The starting design is a 91-residue minibinder that lays two helices against a bacterial antibiotic biosynthesis monooxygenase. All structures and binding effects described here are computed, and none has been measured.

Target sequence: MTNVDVVEVTKFETRSGEEELFRRGMEAGLPILVRQEGYISHEFGTDLDQPLTYWLTVHWQTLQHHTEGFQKSADFQAFVANFRPYLTRPASLSHFSPE

Starting design: SEKELLDEVFDLAGDLYNYSFELDDKIEADKAKPKAVREKYRKKIADSYSAHAAEIAAMLNKGIKAAKILKYIRSAFKKLLKIYEDFLKEN

Structure prediction before any mutation:
């Protein structure tokens, strides 16, 4: 009952013709993510219905590990720098608690 | 306090991120400019942002005081704006 993790769901929309650059940027950034305190697991993949669209899901031990720990860190700035050039808009994000 | 200033650093860094996309949008919307010019300046904005994000990361890792990092971020806003102003001047 107390083993609730929190799932971050992040959507990335990329520039046409820069999809491979985005994927490489994300792949370069993922080592930063996986070392974060509270990180459990992630999945990264392409949206099958929307072109140029990618999803990152991350399981965190707590919401605060993501929002206070990672997002408020030097590592987060370095993480975003890897793939920001290839986005058309800010990444959009939600959290949910698995039922 | 230093903690309060660090909170401001992260808030302002988020604002810089969003601002870079606002400038991208303005560049792309200016259809009077040739596509090549719009693409050139979009790339300059994006590359400049990523360099600033990397520098903010480096300053945080070195333990630079939050007040100095805030000053740096305010300068980064001006540098992004300068790129956009150069875009406005190019034909």
């Amino acid at each position: 009952m107390t083993n609730v993790d929190v799932v971050e769901v992040t959507k990335f929309e990329t520039r046409s013709g820069e999809e491979e650059l985005f994927r490489r940027g994300m792949e370069a950034g993922l080592p930063i993510l996986v070392r974060q305190e509270g990180y459990i697991s992630h999945e990264f993949g392409t949206d099958l219905d929307q072109p140029l669209t990618y999803w990152l899901t991350v399981h965190w031990q707590t919401l605060q590990h993501h929002t206070e720990g990672f997002q408020k860190s030097a590592d987060f700035q370095a993480f975003v720098a890897n793939f920001r050039p290839y986005l058309t808009r800010p990444a959009s994000l939600s959290h949910f608690s698995p039922e | 306090s230093e903690k309060e200033l660090l909170d401001e650093v992260f808030d302002l860094a988020g604002d810089l991120y969003n601002y870079s996309f606002e400038l991208d949008d303005k560049i792309e919307a200016d259809k009077a400019k040739p596509k090549a010019v719009r693409e050139k300046y979009r790339k300059k904005i994006a590359d400049s942002y990523s360099a600033h994000a990397a520098e903010i990361a480096a300053m945080l890792n070195k333990g630079i005081k939050a007040a100095k990092i805030l000053k740096y971020i305010r300068s980064a806003f001006k540098k992004l704006l300068k790129i956009y102003e150069d875009f406005l001047k190019e034909n």

Along the binder's first helix, D7 and F10 meet the target loop bearing K72 and S73. Y17, S20, F21 and D24 gather around target R84, with the aromatic rings extending to the loop from L87 to A91. The binder's second helix runs from R42, beside target R15 and E18, to L60, following the helical target surface from P85 back to A74.

## Mutant 1: S50T

S50T registers as a change with little effect on predicted affinity. In the second helix, binder S50 rests against target A81 and hydrogen-bonds to its backbone. Threonine keeps the packing but loses the bond, which suggests that the bond contributes little. The starting design remains the running best.

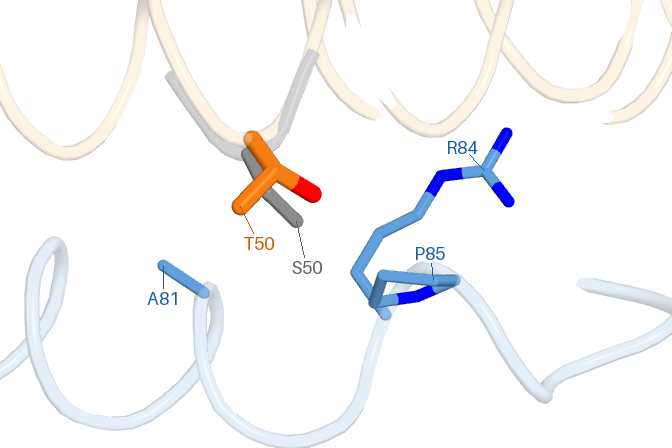
S50T beside target A81, R84 and P85, with the old side chain in gray, the new one in orange and target residues in blue. Only one of the repeated predictions is pictured each time, with dashes for its possible hydrogen bonds; the description keeps to bonds found in a majority of the models.

## Mutant 2: Y17V

Predicted binding strength for Y17V is far lower than for the running best. Binder Y17 lies against target V80, R84 and P90 and hydrogen-bonds to the backbone of A91. Valine only grazes R84, and binder R42 also loses its packing with target R15. A short, branched side chain probably cannot span this surface, and it has no hydroxyl to offer the loop.

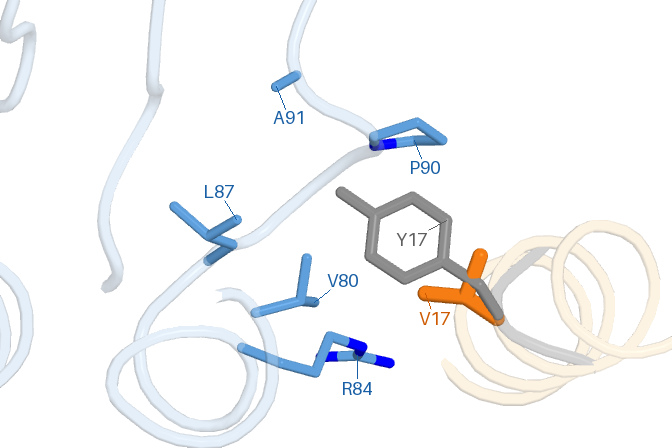
Y17V with target V80, R84, L87, P90 and A91.

## Mutant 3: L60M

Applied to this binder, L60M is predicted to be detrimental to binding. Both leucine and methionine touch target A74 from the second helix, so the contacts do not explain the loss. Methionine's greater flexibility may make it more costly to hold in place.

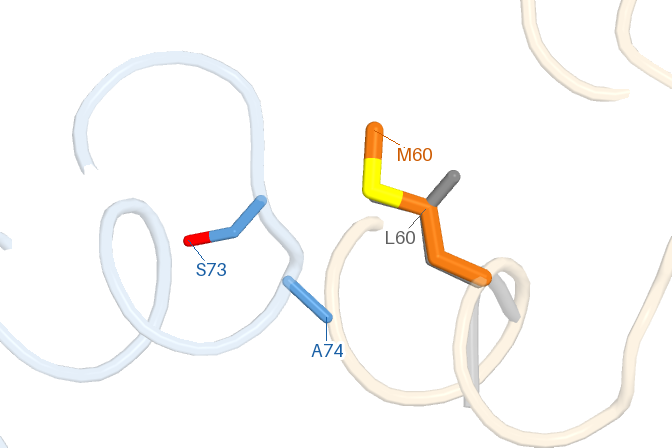
L60M near target S73 and A74.

## Mutant 4: F10M

The F10M mutant's engagement with the target is expected to fade sharply. Binder F10 covers target K72 and S73, whereas methionine retains only K72. A flat, rigid ring seems to suit this loop better than a narrow chain, even a hydrophobic one.

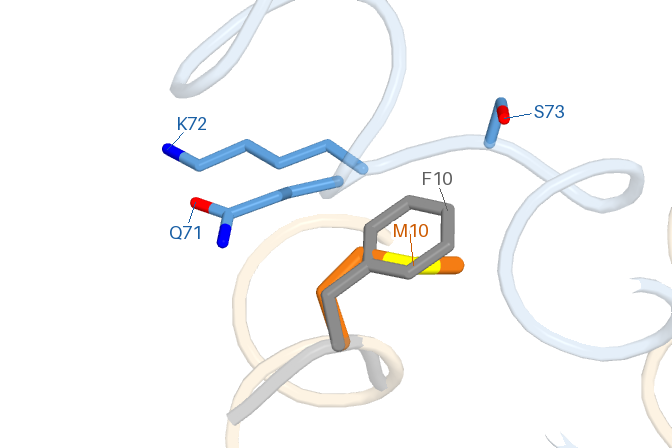
F10M beside target Q71, K72 and S73.

## Mutant 5: S20Q

As a result of S20Q, predicted affinity falls steeply. Binder S20 hydrogen-bonds to target R84, with backbone as well as side chain involved, while glutamine only brushes it. Binder D24 also loses its salt bridge with R84, and binder S50 its packing against target A81. The longer side chain probably disrupts a close arrangement around the arginine.

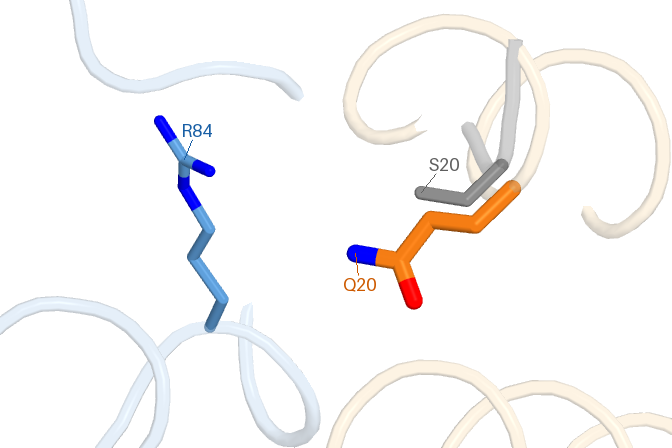
S20Q next to target R84.

## Mutant 6: F21V

F21V is predicted to leave the design a much weaker binder. Binder F21 nestles against target R84 and the loop residues L87, T88, R89 and P90. With valine, the complex cannot be placed reliably, so its contacts are uncertain. The likely cause is the loss of a broad ring that fits against this loop.

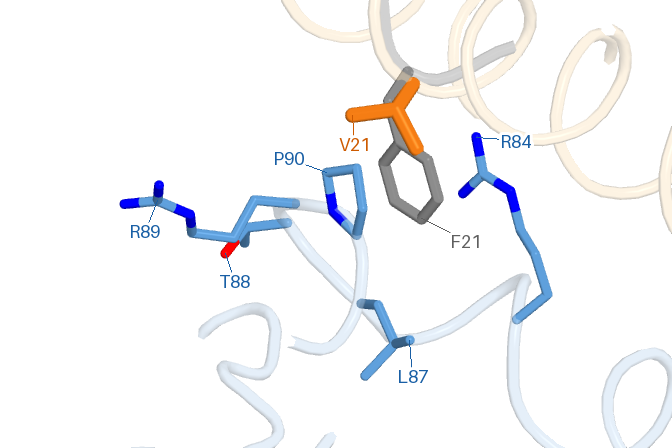
F21V laid onto the earlier design's pose, with target R84, L87, T88, R89 and P90.

## Mutant 7: A46R

A46R registers as a large loss of predicted affinity. Binder A46 sits against target P85. Arginine keeps that contact, hydrogen-bonds to the P85 backbone and forms a salt bridge with target E18, but it also brings positive charge close to target R15. Meanwhile, binder D24 loses its bridge to R15 and binder S50 separates from target A81. Repulsion and crowding appear to outweigh the new bonds.

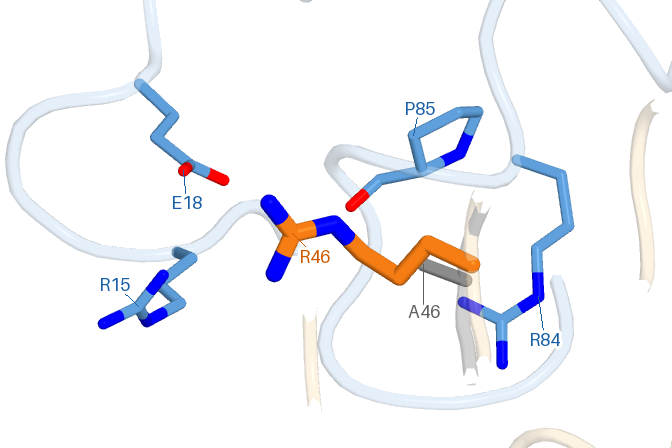
A46R among target R15, E18, R84 and P85.

## Mutant 8: F21Y

Modelled binding for F21Y is much weaker than for the running best. Tyrosine preserves the packing of binder F21 and adds a hydrogen bond to target R84. However, binder S20 loses its backbone hydrogen bond with R84, and binder D24 and R42 lose their respective salt bridge and packing with target R15. Taken with F21V, this suggests a site that needs a ring but accommodates an added hydroxyl poorly.

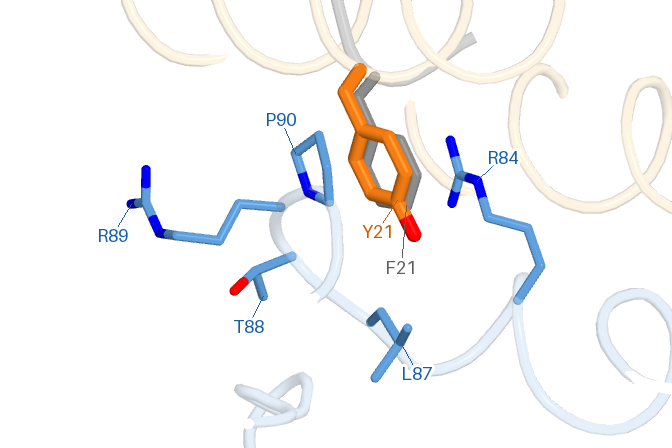
F21Y against target R84, L87, T88, R89 and P90.

## Mutant 9: N18S

In this binder, N18S is predicted to be neutral for binding. N18, on the first helix, makes only glancing contact with target P90, and serine makes no lasting contact. The position seems peripheral, despite being next to Y17.

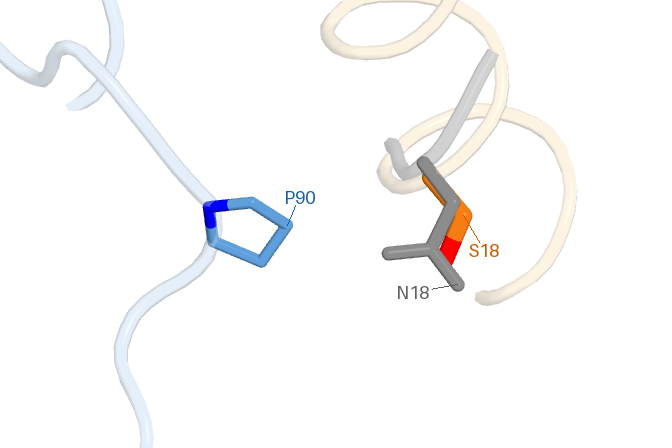
N18S near target P90.

## Mutant 10: R42Q

With R42Q, predicted engagement with the target remains about steady. Binder R42 forms a salt bridge with target E18, hydrogen-bonds to the P85 backbone and lies against the like-charged R15. Glutamine retains only a faint contact with R15, and the bridge from binder D24 to R15 also disappears. Relief from repulsion may offset these losses, or these interactions may simply be worth little.

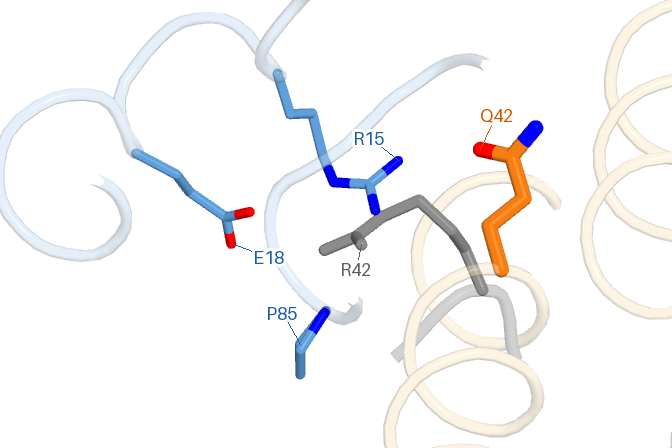
R42Q with target R15, E18 and P85.

## Mutant 11: S50P

As a result of S50P, predicted affinity increases. In place of serine's packing and hydrogen bond with target A81, proline rests against target P85, and binder A53 gains contact with target Q77. As with S50T, the hydrogen bond appears dispensable. Proline often disrupts helices, but here its nonpolar ring, perhaps with a small backbone adjustment, may seat the second helix more snugly. S50P is carried forward as the running best.

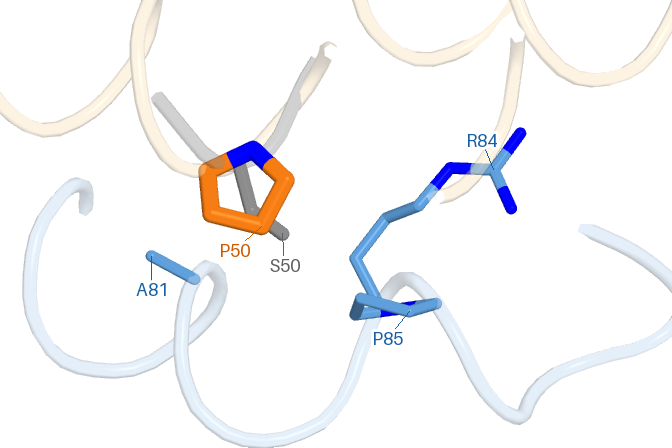
S50P beside target A81, R84 and P85.

## Mutant 12: L5K

L5K is predicted to leave the design about as good a binder as the running best. Neither side chain makes sustained contact with the target from this early position in the first helix, which probably explains why the added charge is tolerated. The mutation is not retained.

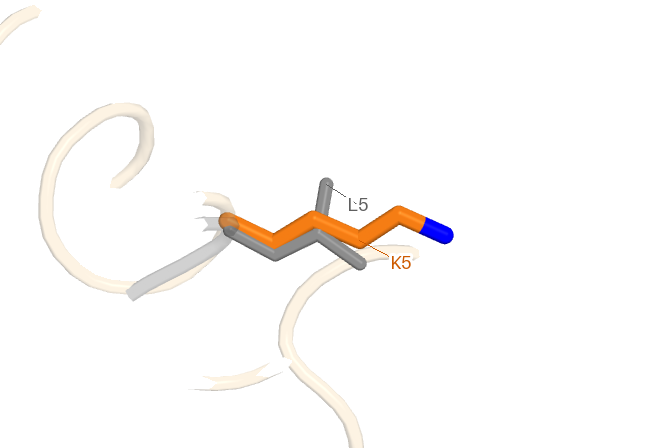
L5K, with no target residue close enough to be drawn.

## Mutant 13: A13Y

A13Y registers as a marked drop in predicted affinity. Binder A13, in the first helix, just reaches target Q77. Tyrosine presses against Q77 and hydrogen-bonds to it, but binder I56 loses its own contact with that residue. The bulky ring may intrude where the second helix otherwise meets the target.

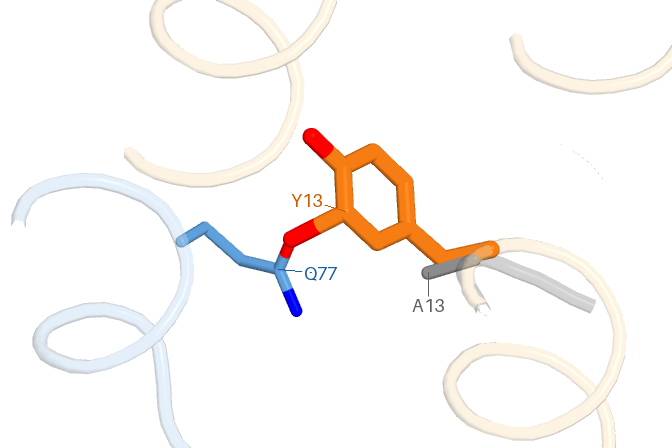
A13Y next to target Q77.

## Mutant 14: I45L

Predicted binding strength for I45L is lower than for the running best. Binder I45 lightly touches target R84 from the second helix, and leucine has no persistent target contact. So small a difference hardly explains the loss, and the altered branching might instead affect packing within the binder.

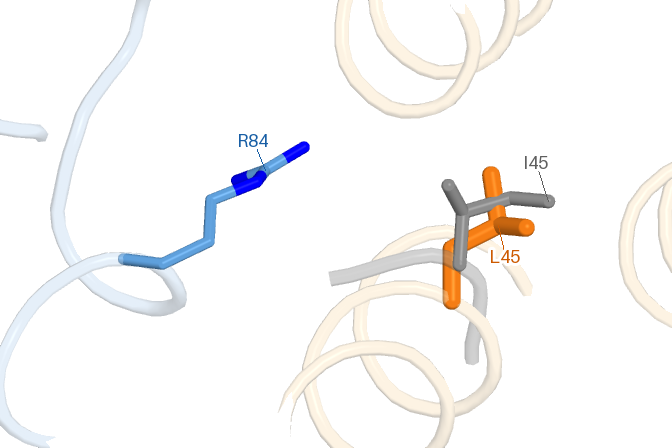
I45L near target R84.

## Mutant 15: D24E

Applied to the running best, D24E is predicted to be beneficial for binding. With P50 present, binder D24 forms a salt bridge with target R84 but no longer with R15. Glutamate pairs with both arginines, plausibly because its extra methylene gives the same negative charge a longer reach. D24E joins S50P in the running best.

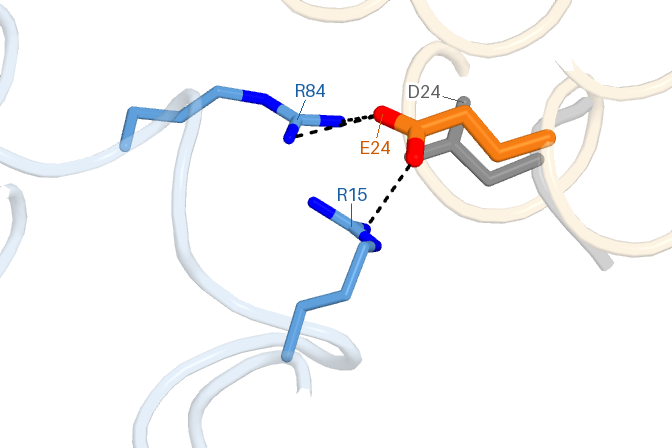
D24E with target R15 and R84.

## Mutant 16: A57W

The A57W mutant's engagement with the target is expected to weaken. Binder A57 lies against target A74, and tryptophan does the same without gaining another partner. The contacts show no clear cause, although so large a ring may fit poorly where the helices approach each other.

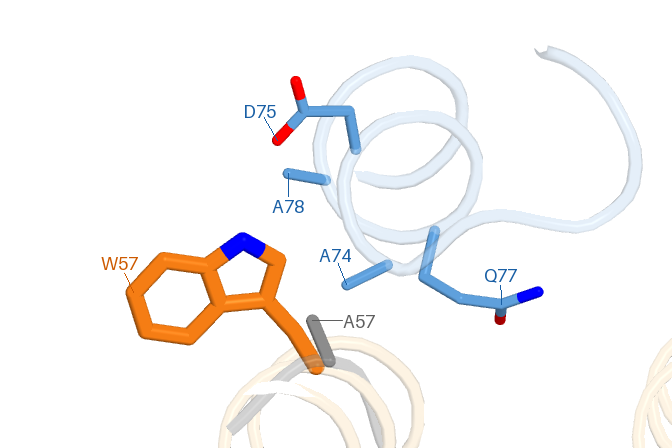
A57W beside target A74, D75, Q77 and A78.

## The resulting design and the target's preferences

The best design overall is D24E/S50P, which has a confidently modelled interface and is predicted to bind far better than the starting design.

Final sequence: SEKELLDEVFDLAGDLYNYSFELEDKIEADKAKPKAVREKYRKKIADSYPAHAAEIAAMLNKGIKAAKILKYIRSAFKKLLKIYEDFLKEN

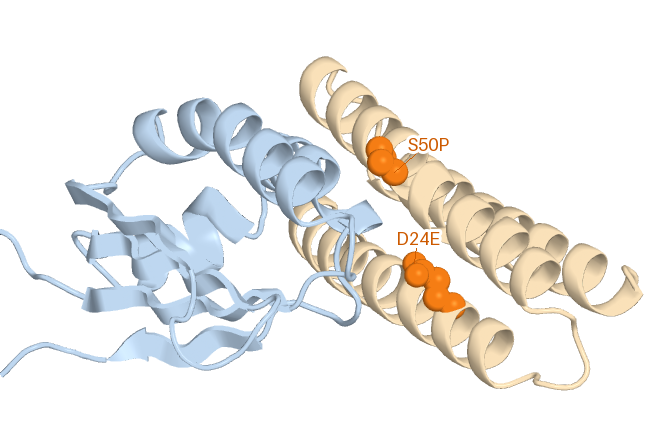
The whole final complex, with the target in pale blue, the binder in pale orange and the side chains that differ from the start as orange spheres.

The predictions favor an interface built around target R84 and the loop that follows it. On the binder's first helix, this means tyrosine at 17 to span V80 to A91, phenylalanine at 21 against the loop, a small hydrogen-bonding serine at 20, and glutamate at 24 to reach both R15 and R84. Phenylalanine at 10 covers the separate K72 and S73 patch. Binder D7 and Y49 keep their contacts with target K72 and R84, respectively, but their importance is untested.

On the second helix, the predictions favor compact, nonpolar side chains: alanine at 46 and proline at 50 by target P85 and A81, and alanine at 57 and leucine at 60 by target A74. Isoleucine is preferred to leucine at 45. Binder positions 5, 18 and 42 tolerate the substitutions tried.

The changes to avoid, according to these predictions, are removing the aromatic rings at binder positions 10, 17 and 21, adding a hydroxyl to F21, and placing bulky or long side chains at 13, 20, 46 or 57. A new hydrogen bond or salt bridge is no assurance of better predicted binding when neighboring contacts are lost in exchange.